Scientist: The target is a bacterial BrnT family toxin, with this sequence: MTRHSKKRLFPEPIEFDWDEGNADKNWIRHHVSQNEAEFVFFNEPKFVFNDATHSKNEKRFVCLGKTRQGRHLFVSFIIREQKIRVISARDMTTKEHQEFDKYEKENS

The starting minibinder is: SPKLFWFLFDSKEEAEKALKKLKEEFKDKLEKGKIKIQIQSPPEHFKDLEGKPKILMTVVVSPDFPEEDIEKIYEIVDN

Here is the predicted structure of the unmutated complex.
């Protein structure tokens, strides 16, 4: 049986693409670990948007969500070779947090 | 680790029909936190990898979620 339904963003199981190019920079810049960034994708609620300002050759996305400890993160990513590649992971700004609260309210 | 599924629908009507069936099938597991399902709102800003507008549904299942139940998820979403 094929797992390639046209109703999927990419094949399962979803994996993350970490290498030396992205592995440590979010910790260095923002104290966001790989585990924190990944948890946002498994937590609810989360909200995924296209990032038009950075989408030149590869479609960029943003995931807004919370870590296990309740930290509110903005996670920029692309999908490359059927994996999630985190580009940037940082705390939400005040405006982003307000948008997240709005979505959380609408989805409760 | 949990398993993540990202399903794309052409309309909110189709996504909500699938959601209703998933809630009926997995009511007990939803109450126990073994599966989480979210249709993203507002949906109009999401586009797939080809730039086409889509409705995103995300499903997260626990690491021990039975494969037979995963097949039920696919059956509901694909039909």
């Amino acid at each position: 049986m094929t797992r390639h339904s046209k109703k999927r963003l990419f094949p399962e199981p979803i994996e993350f693409d970490w290498d030396e190019g992205n592995a440590d920079k979010n910790w260095i810049r923002h104290h966001v670990s790989q585990n924190e960034a990944e948890f946002v994708f498994f937590n609810e609620p989360k909200f995924v948007f296209n990032d038009a300002t950075h989408s030149k050759n590869e479609k960029r996305f943003v995931c807004l969500g919370k870590t296990r400890q309740g930290r509110h993160l903005f996670v920029s990513f692309i999908i490359r070779e059927q994996k999630i590649r985190v580009i940037s992971a940082r705390d939400m700004t005040t405006k982003e947090h307000q948008e997240f609260d709005k979505y959380e309210k609408e989805n409760s | 680790s949990p398993k993540l599924f990202w399903f794309l629908f052409d309309s909110k009507e189709e996504a909500e029909k699938a959601l209703k069936k998933l809630k009926e099938e997995f009511k007990d597991k939803l109450e126990k936190g073994k599966i989480k399902i979210q249709i993203q709102s507002p949906p109009e800003h999401f586009k797939d990898l080809e730039g086409k507008p889509k409705i995103l549904m995300t499903v997260v299942v626990s690491p021990d979620f039975p494969e037979e139940d995963i097949e039920k998820i696919y059956e509901i979403v694909d039909n």

Colleague: The structures, and whether each change helps or hurts binding, are computed predictions that no measurement has confirmed.

Scientist: What does Trp6Phe do, in the binder's first strand?

Colleague: Trp6 pairs its backbone with target Leu9 and lies against a greasy patch including Phe10, Ile14, Phe41 and Val48. The variant is predicted to bind more tightly and becomes the current lead. Phe6 keeps only Ile14, while binder Leu4 gains target Phe41. The smaller ring may fit more easily, though the contacts don't explain the gain.

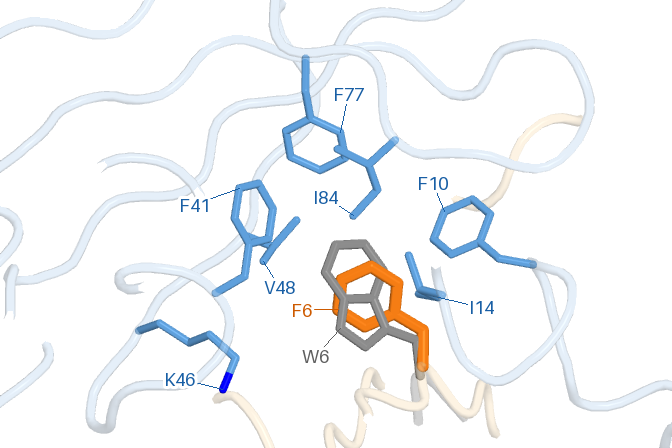
Trp6Phe near target Phe10, Ile14, Phe41 and Val48, with the old side chain gray, the new orange and target residues blue. Here and below, any dashes link polar atoms that lie close in one sampled model; the text goes by what most predictions agree on, which may be fewer bonds.

Scientist: And Ile39Leu/Lys47Val/Thr58Ser/Asp78Glu?

Colleague: On the target, Ile39 grazes Asn107, Lys47's backbone hydrogen-bonds to Asn50, Thr58 hydrogen-bonds to Lys46, and Asp78 engages Ser5 and Arg8. The set is expected to help and is carried forward. Ser58 keeps the hydrogen bond, Glu78 keeps a salt bridge to Arg8, and binder Phe6 reaches target Phe41 and Val48. That burial may contribute, but no single substitution can be credited.

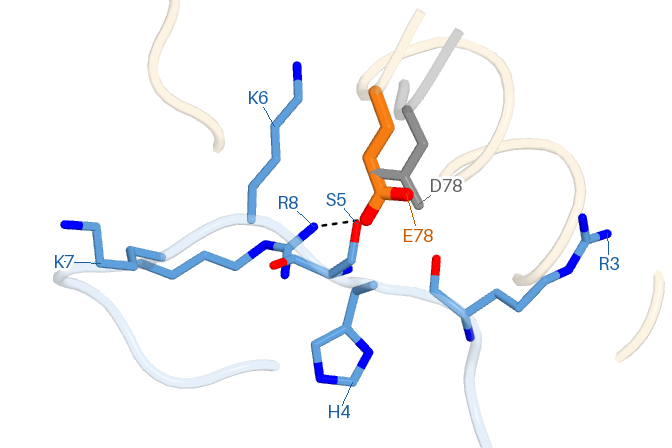
Asp78Glu beside target Ser5 and Arg8.

Scientist: What about Leu49Glu, in the binder's long loop?

Colleague: Leu49 rests against target Phe61. Predicted binding is essentially unchanged, so the current lead stays. Glu49 only brushes target Lys59, suggesting that the lost hydrophobic contact matters little here.

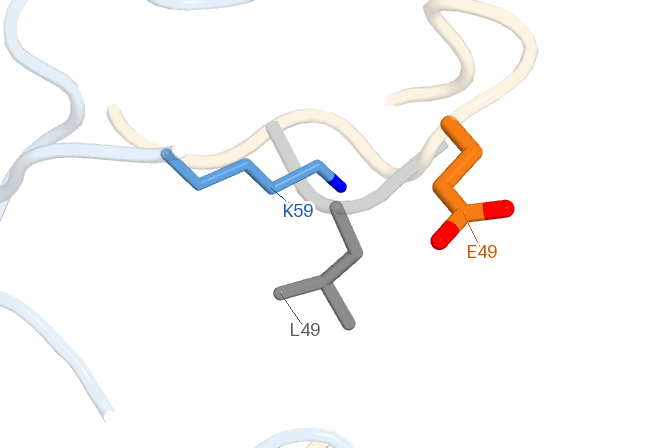
Leu49Glu near target Lys59, with the old binder laid onto the new pose.

Scientist: In the same loop, how does Glu44His/Asp48Ser fare?

Colleague: Glu44 has no lasting partner, and Asp48 skims target Lys59. This variant is predicted to bind more weakly and is dropped. His44 meets target Tyr103 and hydrogen-bonds to Glu106, but Ser48 touches nothing steadily. Binder Phe6 loses target Phe41 and binder Ser41 loses target Asn107, perhaps outweighing the additions.

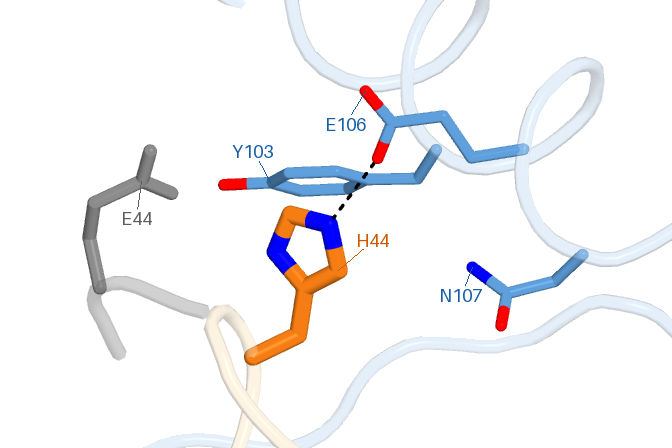
Glu44His near target Tyr103 and Glu106, with the old binder laid onto the new pose.

Scientist: Take Leu39Ile/Gln40His/Pro43Lys/Leu49Asp.

Colleague: Leu39 grazes target Asn107, Gln40 hydrogen-bonds to target Val48's backbone, and Pro43 and Leu49 touch target Tyr103 and Phe61, respectively. These are expected to hurt greatly, so they aren't kept. His40 bonds to target Lys46's backbone instead, Lys43 finds no partner, and Asp49 meets target Lys59. Losing glutamine's bond to the strand edge is one plausible cause.

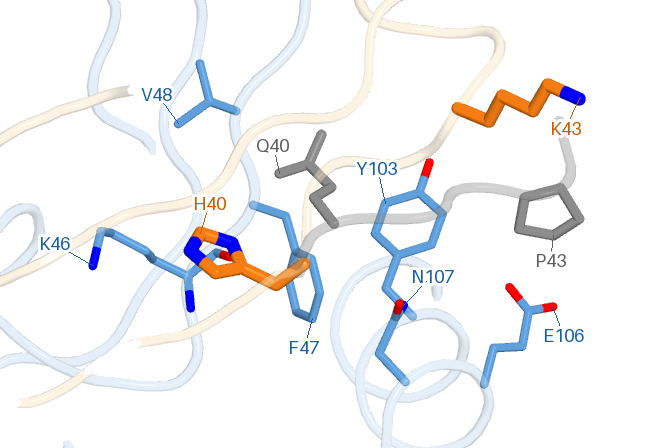
Gln40His/Pro43Lys near target Lys46, Val48 and Tyr103.

Scientist: What happens with Gln40Phe/Asp48Tyr/Glu75Trp/Glu78Gln?

Colleague: Gln40 has that backbone bond, Asp48 skims target Lys59, and in the binder's second helix Glu75 is free while Glu78 pairs with target Arg8. The variant is predicted to bind much more weakly and is discarded. Tyr48 reaches target Asn50, but Trp75 finds nothing, neutral Gln78 forms no salt bridge, and Phe40's ring cannot donate the hydrogen bond. Again, position 40 is only a suspect.

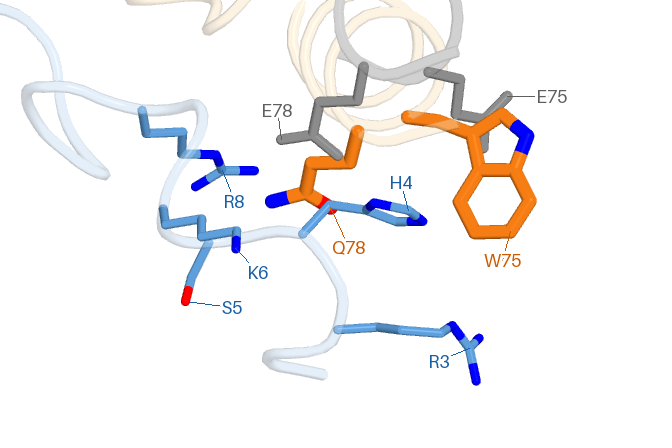
Glu75Trp/Glu78Gln near target Arg3, His4 and Arg8.

Scientist: How about His45Lys/Glu78Asp, which restores the original aspartate?

Colleague: His45 touches target Phe49 and hydrogen-bonds to Tyr103, and Glu78 pairs with target Arg8. Tighter binding is predicted, making this the current lead. Both new side chains make only faint contact, but binder Phe46 gains target Phe10 and binder Tyr74 gains target Arg3, so the benefit may be indirect.

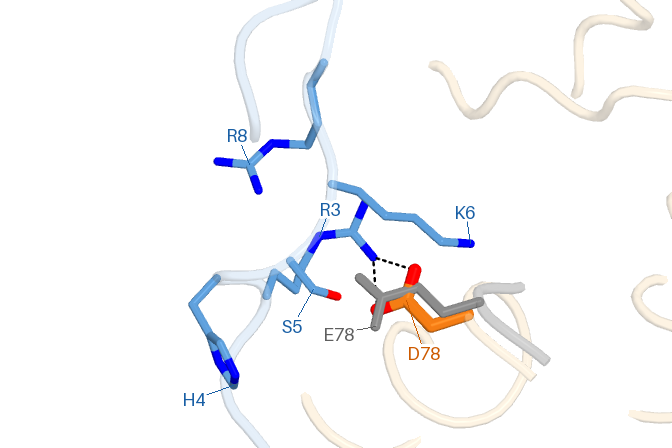
Glu78Asp near target Arg3 and Arg8.

Scientist: What of Phe5Met/Ile37Val, in the binder's strands?

Colleague: Phe5 covers target Glu12 and Pro13, while Ile37 just reaches target Glu44. The pair is expected to hurt and is left behind. Met5 retains only Pro13. Backbone bonds form with target Lys7 and Leu9, but binder Phe6 loses target Phe41 and Val48, and binder Leu8 loses target Phe10. That looks like a poor trade of hydrophobic burial for strand pairing.

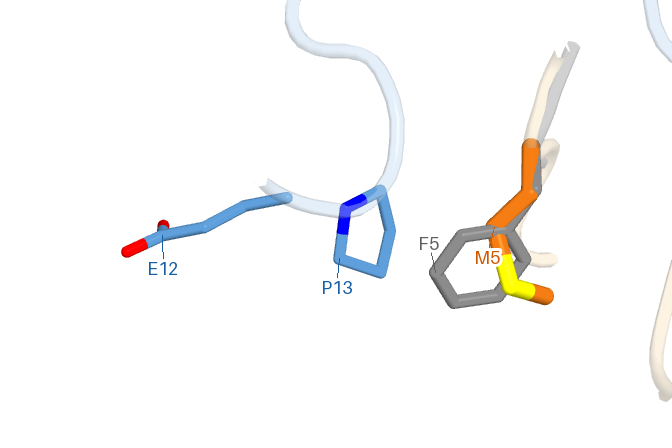
Phe5Met beside target Glu12 and Pro13.

Scientist: And Pro43Lys/Glu44Ala?

Colleague: Neither loop residue has a steady partner in the current lead. This variant is predicted to bind more tightly and takes over. Ala44 nestles against target Phe49 and Tyr103, while Lys43 brushes Tyr103 and Glu106. Binder Leu39 gains a backbone bond to target Asn107. A small nonpolar residue plausibly suits those rings better than a carboxylate, though the substitutions aren't separated.

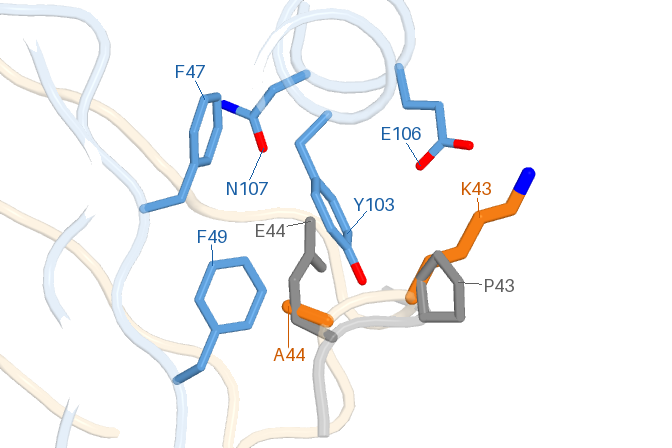
Pro43Lys/Glu44Ala near target Phe49, Tyr103 and Glu106.

Scientist: What does Phe7Tyr/Lys43Ala/Val47Leu/Leu56Met give?

Colleague: Phe7 and Lys43 touch the target lightly, Val47's backbone bonds to target Asn50, and Leu56, in the third strand, contacts target Phe10 and Val48. Much weaker binding is predicted, and the current lead stands. Tyr7 gains target Ser5 and Arg8, but Met56, Leu8 and Phe46 of the binder all lack contact with target Phe10. Uncovering that ring is probably costly.

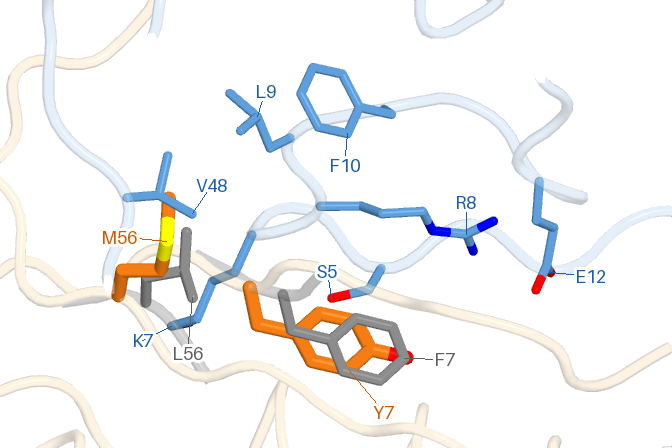
Phe7Tyr/Leu56Met near target Arg8, Phe10 and Val48.

Scientist: Consider Phe7His/Phe46Tyr.

Colleague: Phe7 grazes target Arg3 and Glu12, whereas Phe46 sits among target Leu9, Phe10, Val48, Phe49, Asn50 and Phe61. The pair is expected to hurt badly and isn't adopted. His7 has no steady contact, and Tyr46 loses Phe10, Phe49 and Asn50. Its hydroxyl may suit this largely nonpolar site poorly.

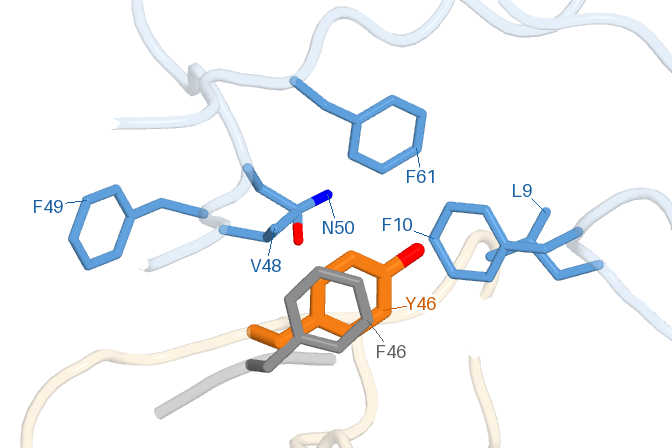
Phe46Tyr among target Leu9, Phe10, Val48 and Phe61.

Scientist: What about Phe5Trp/Ile37Glu?

Colleague: Phe5 lies over target Glu12 and Pro13, and Ile37 skims target Glu44. This variant is predicted to bind far more weakly and is set aside. Trp5 keeps only Pro13, and Glu37 makes a backbone bond to target Glu44, bringing like charges close. Binder Phe6, Leu8 and Phe46 all lose target Phe10, which may matter more.

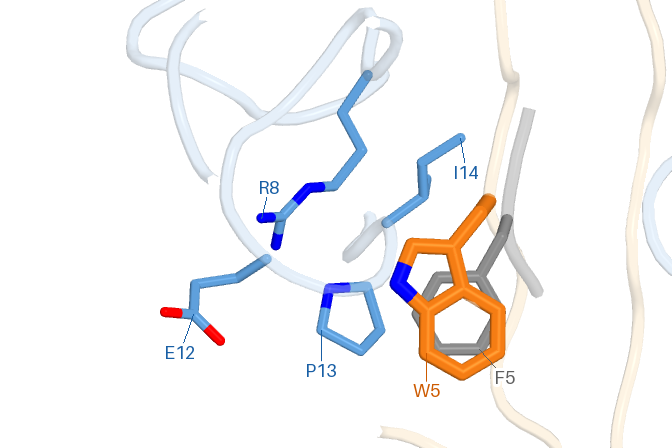
Phe5Trp beside target Glu12 and Pro13.

Scientist: And Val47His alone?

Colleague: Val47 holds target Asn50 through its backbone. The substitution is expected to hurt, so valine stays. His47 preserves that bond, yet binder Leu8, Phe46 and Leu56 come away from target Phe10. This side chain may influence how the loop seats its neighbors.

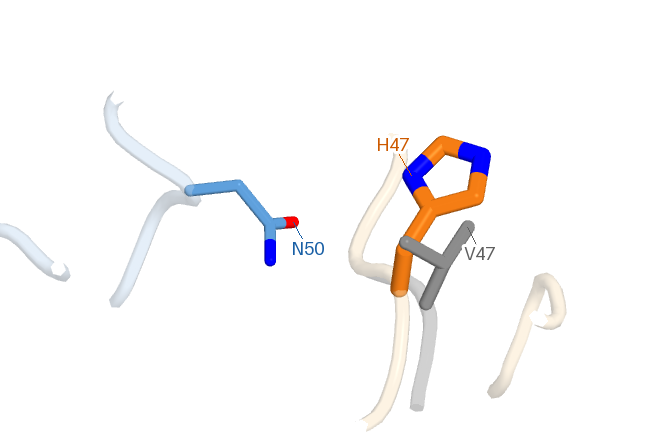
Val47His beside target Asn50.

Scientist: How does Leu4Met/Leu49Trp do?

Colleague: Leu4 pairs its backbone with target Ile14 and touches Ile14, Phe41 and Phe42. Leu49 now meets target Leu9 and Lys59. The prediction is much weaker binding, and neither is kept. Met4 adds target Lys46 and Trp49 adds target Phe61, so the contacts leave the loss unexplained.

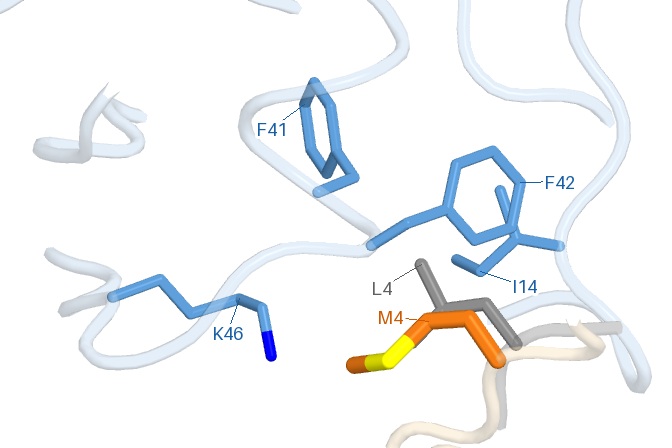
Leu4Met near target Ile14, Phe41, Phe42 and Lys46.

Scientist: What comes of Phe6Tyr/Leu8Ile/Phe46Met/Leu49Val?

Colleague: Phe6, Leu8 and Phe46 surround target Phe10, and Leu49 touches target Leu9 and Lys59. The set is expected to hurt severely and is rejected. The binder shifts: Tyr6 loses target Phe41, Ile8 loses Phe10, and Met46 and Val49 retain only glancing contact. Disturbing so much of the hydrophobic cluster probably unseats it.

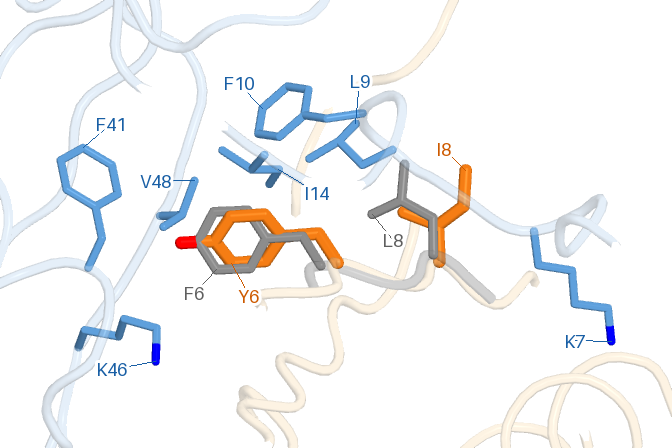
Phe6Tyr/Leu8Ile near target Leu9, Phe10 and Phe41.

Scientist: And Pro2Tyr/Leu8Trp?

Colleague: Pro2 leans on target Phe42, and Leu8 on target Leu9 and Phe10. The variant is predicted to bind far more weakly, leaving the current lead in place. Both keep their partners and Trp8 adds target Lys7 and Arg8, but binder Leu56 loses target Phe10. The bulky indole may crowd that cluster.

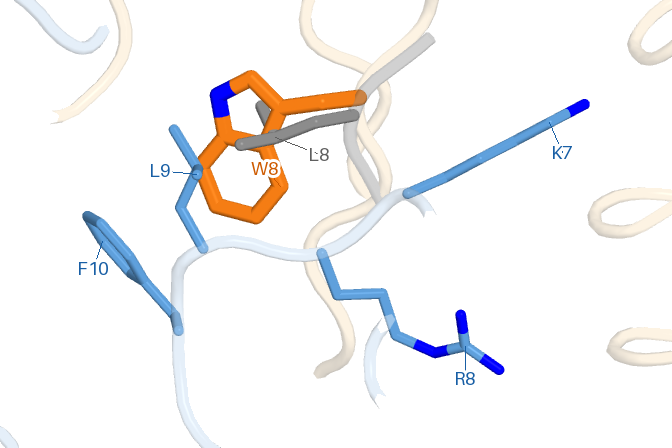
Leu8Trp beside target Lys7, Arg8, Leu9 and Phe10.

Scientist: What about Leu4Ile/Leu8Val/Lys43Asn/Tyr74Glu?

Colleague: Leu4 pairs with target Ile14, Leu8 covers target Leu9 and Phe10, Lys43 brushes target Tyr103 and Glu106, and Tyr74 touches target Arg3. These are expected to hurt greatly and aren't retained. Glu74 gains a salt bridge to target Arg8, but Ile4 loses Ile14 and Val8 loses Phe10. Side chains branched close to the backbone may lack leucine's reach.

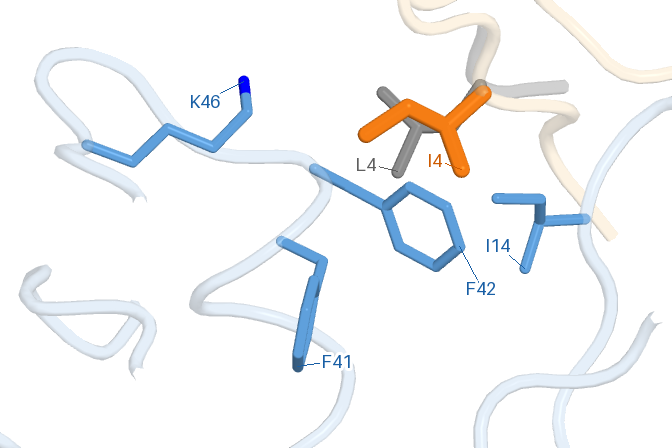
Leu4Ile near target Ile14, Phe41 and Phe42.

Scientist: Which design is best overall?

Colleague: The current lead, carrying Trp6Phe/Ile39Leu/Pro43Lys/Glu44Ala/His45Lys/Lys47Val/Thr58Ser. It has a confidently modelled interface and is predicted to bind much more tightly than the start: SPKLFFFLFDSKEEAEKALKKLKEEFKDKLEKGKIKIQLQSPKAKFVDLEGKPKILMSVVVSPDFPEEDIEKIYEIVDN

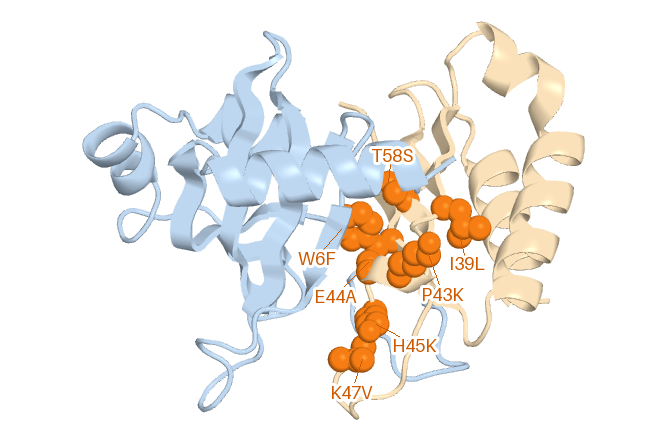
The final complex, with the target pale blue, the binder pale orange and side chains that differ from the start as orange spheres.

Scientist: So what does this target want from a binder?

Colleague: The predictions favor close hydrophobic coverage of target Leu9, Phe10, Ile14, Phe41 and Val48, supplied by binder leucines at 4, 8 and 56 and phenylalanines at 6 and 46, with Phe5 over target Pro13. Along the target's strand edge, they favor hydrogen-bonding side chains such as Gln40 and Ser58. In the binder's loop, they favor small Ala44 against target Phe49 and Tyr103, and valine over histidine at 47.

They disfavor bulkier or more polar rings in the hydrophobic cluster, and extra backbone bonds or salt bridges that come at the cost of covering target Phe10. Most of these preferences are inferred from combined substitutions, so they remain tentative for any single position.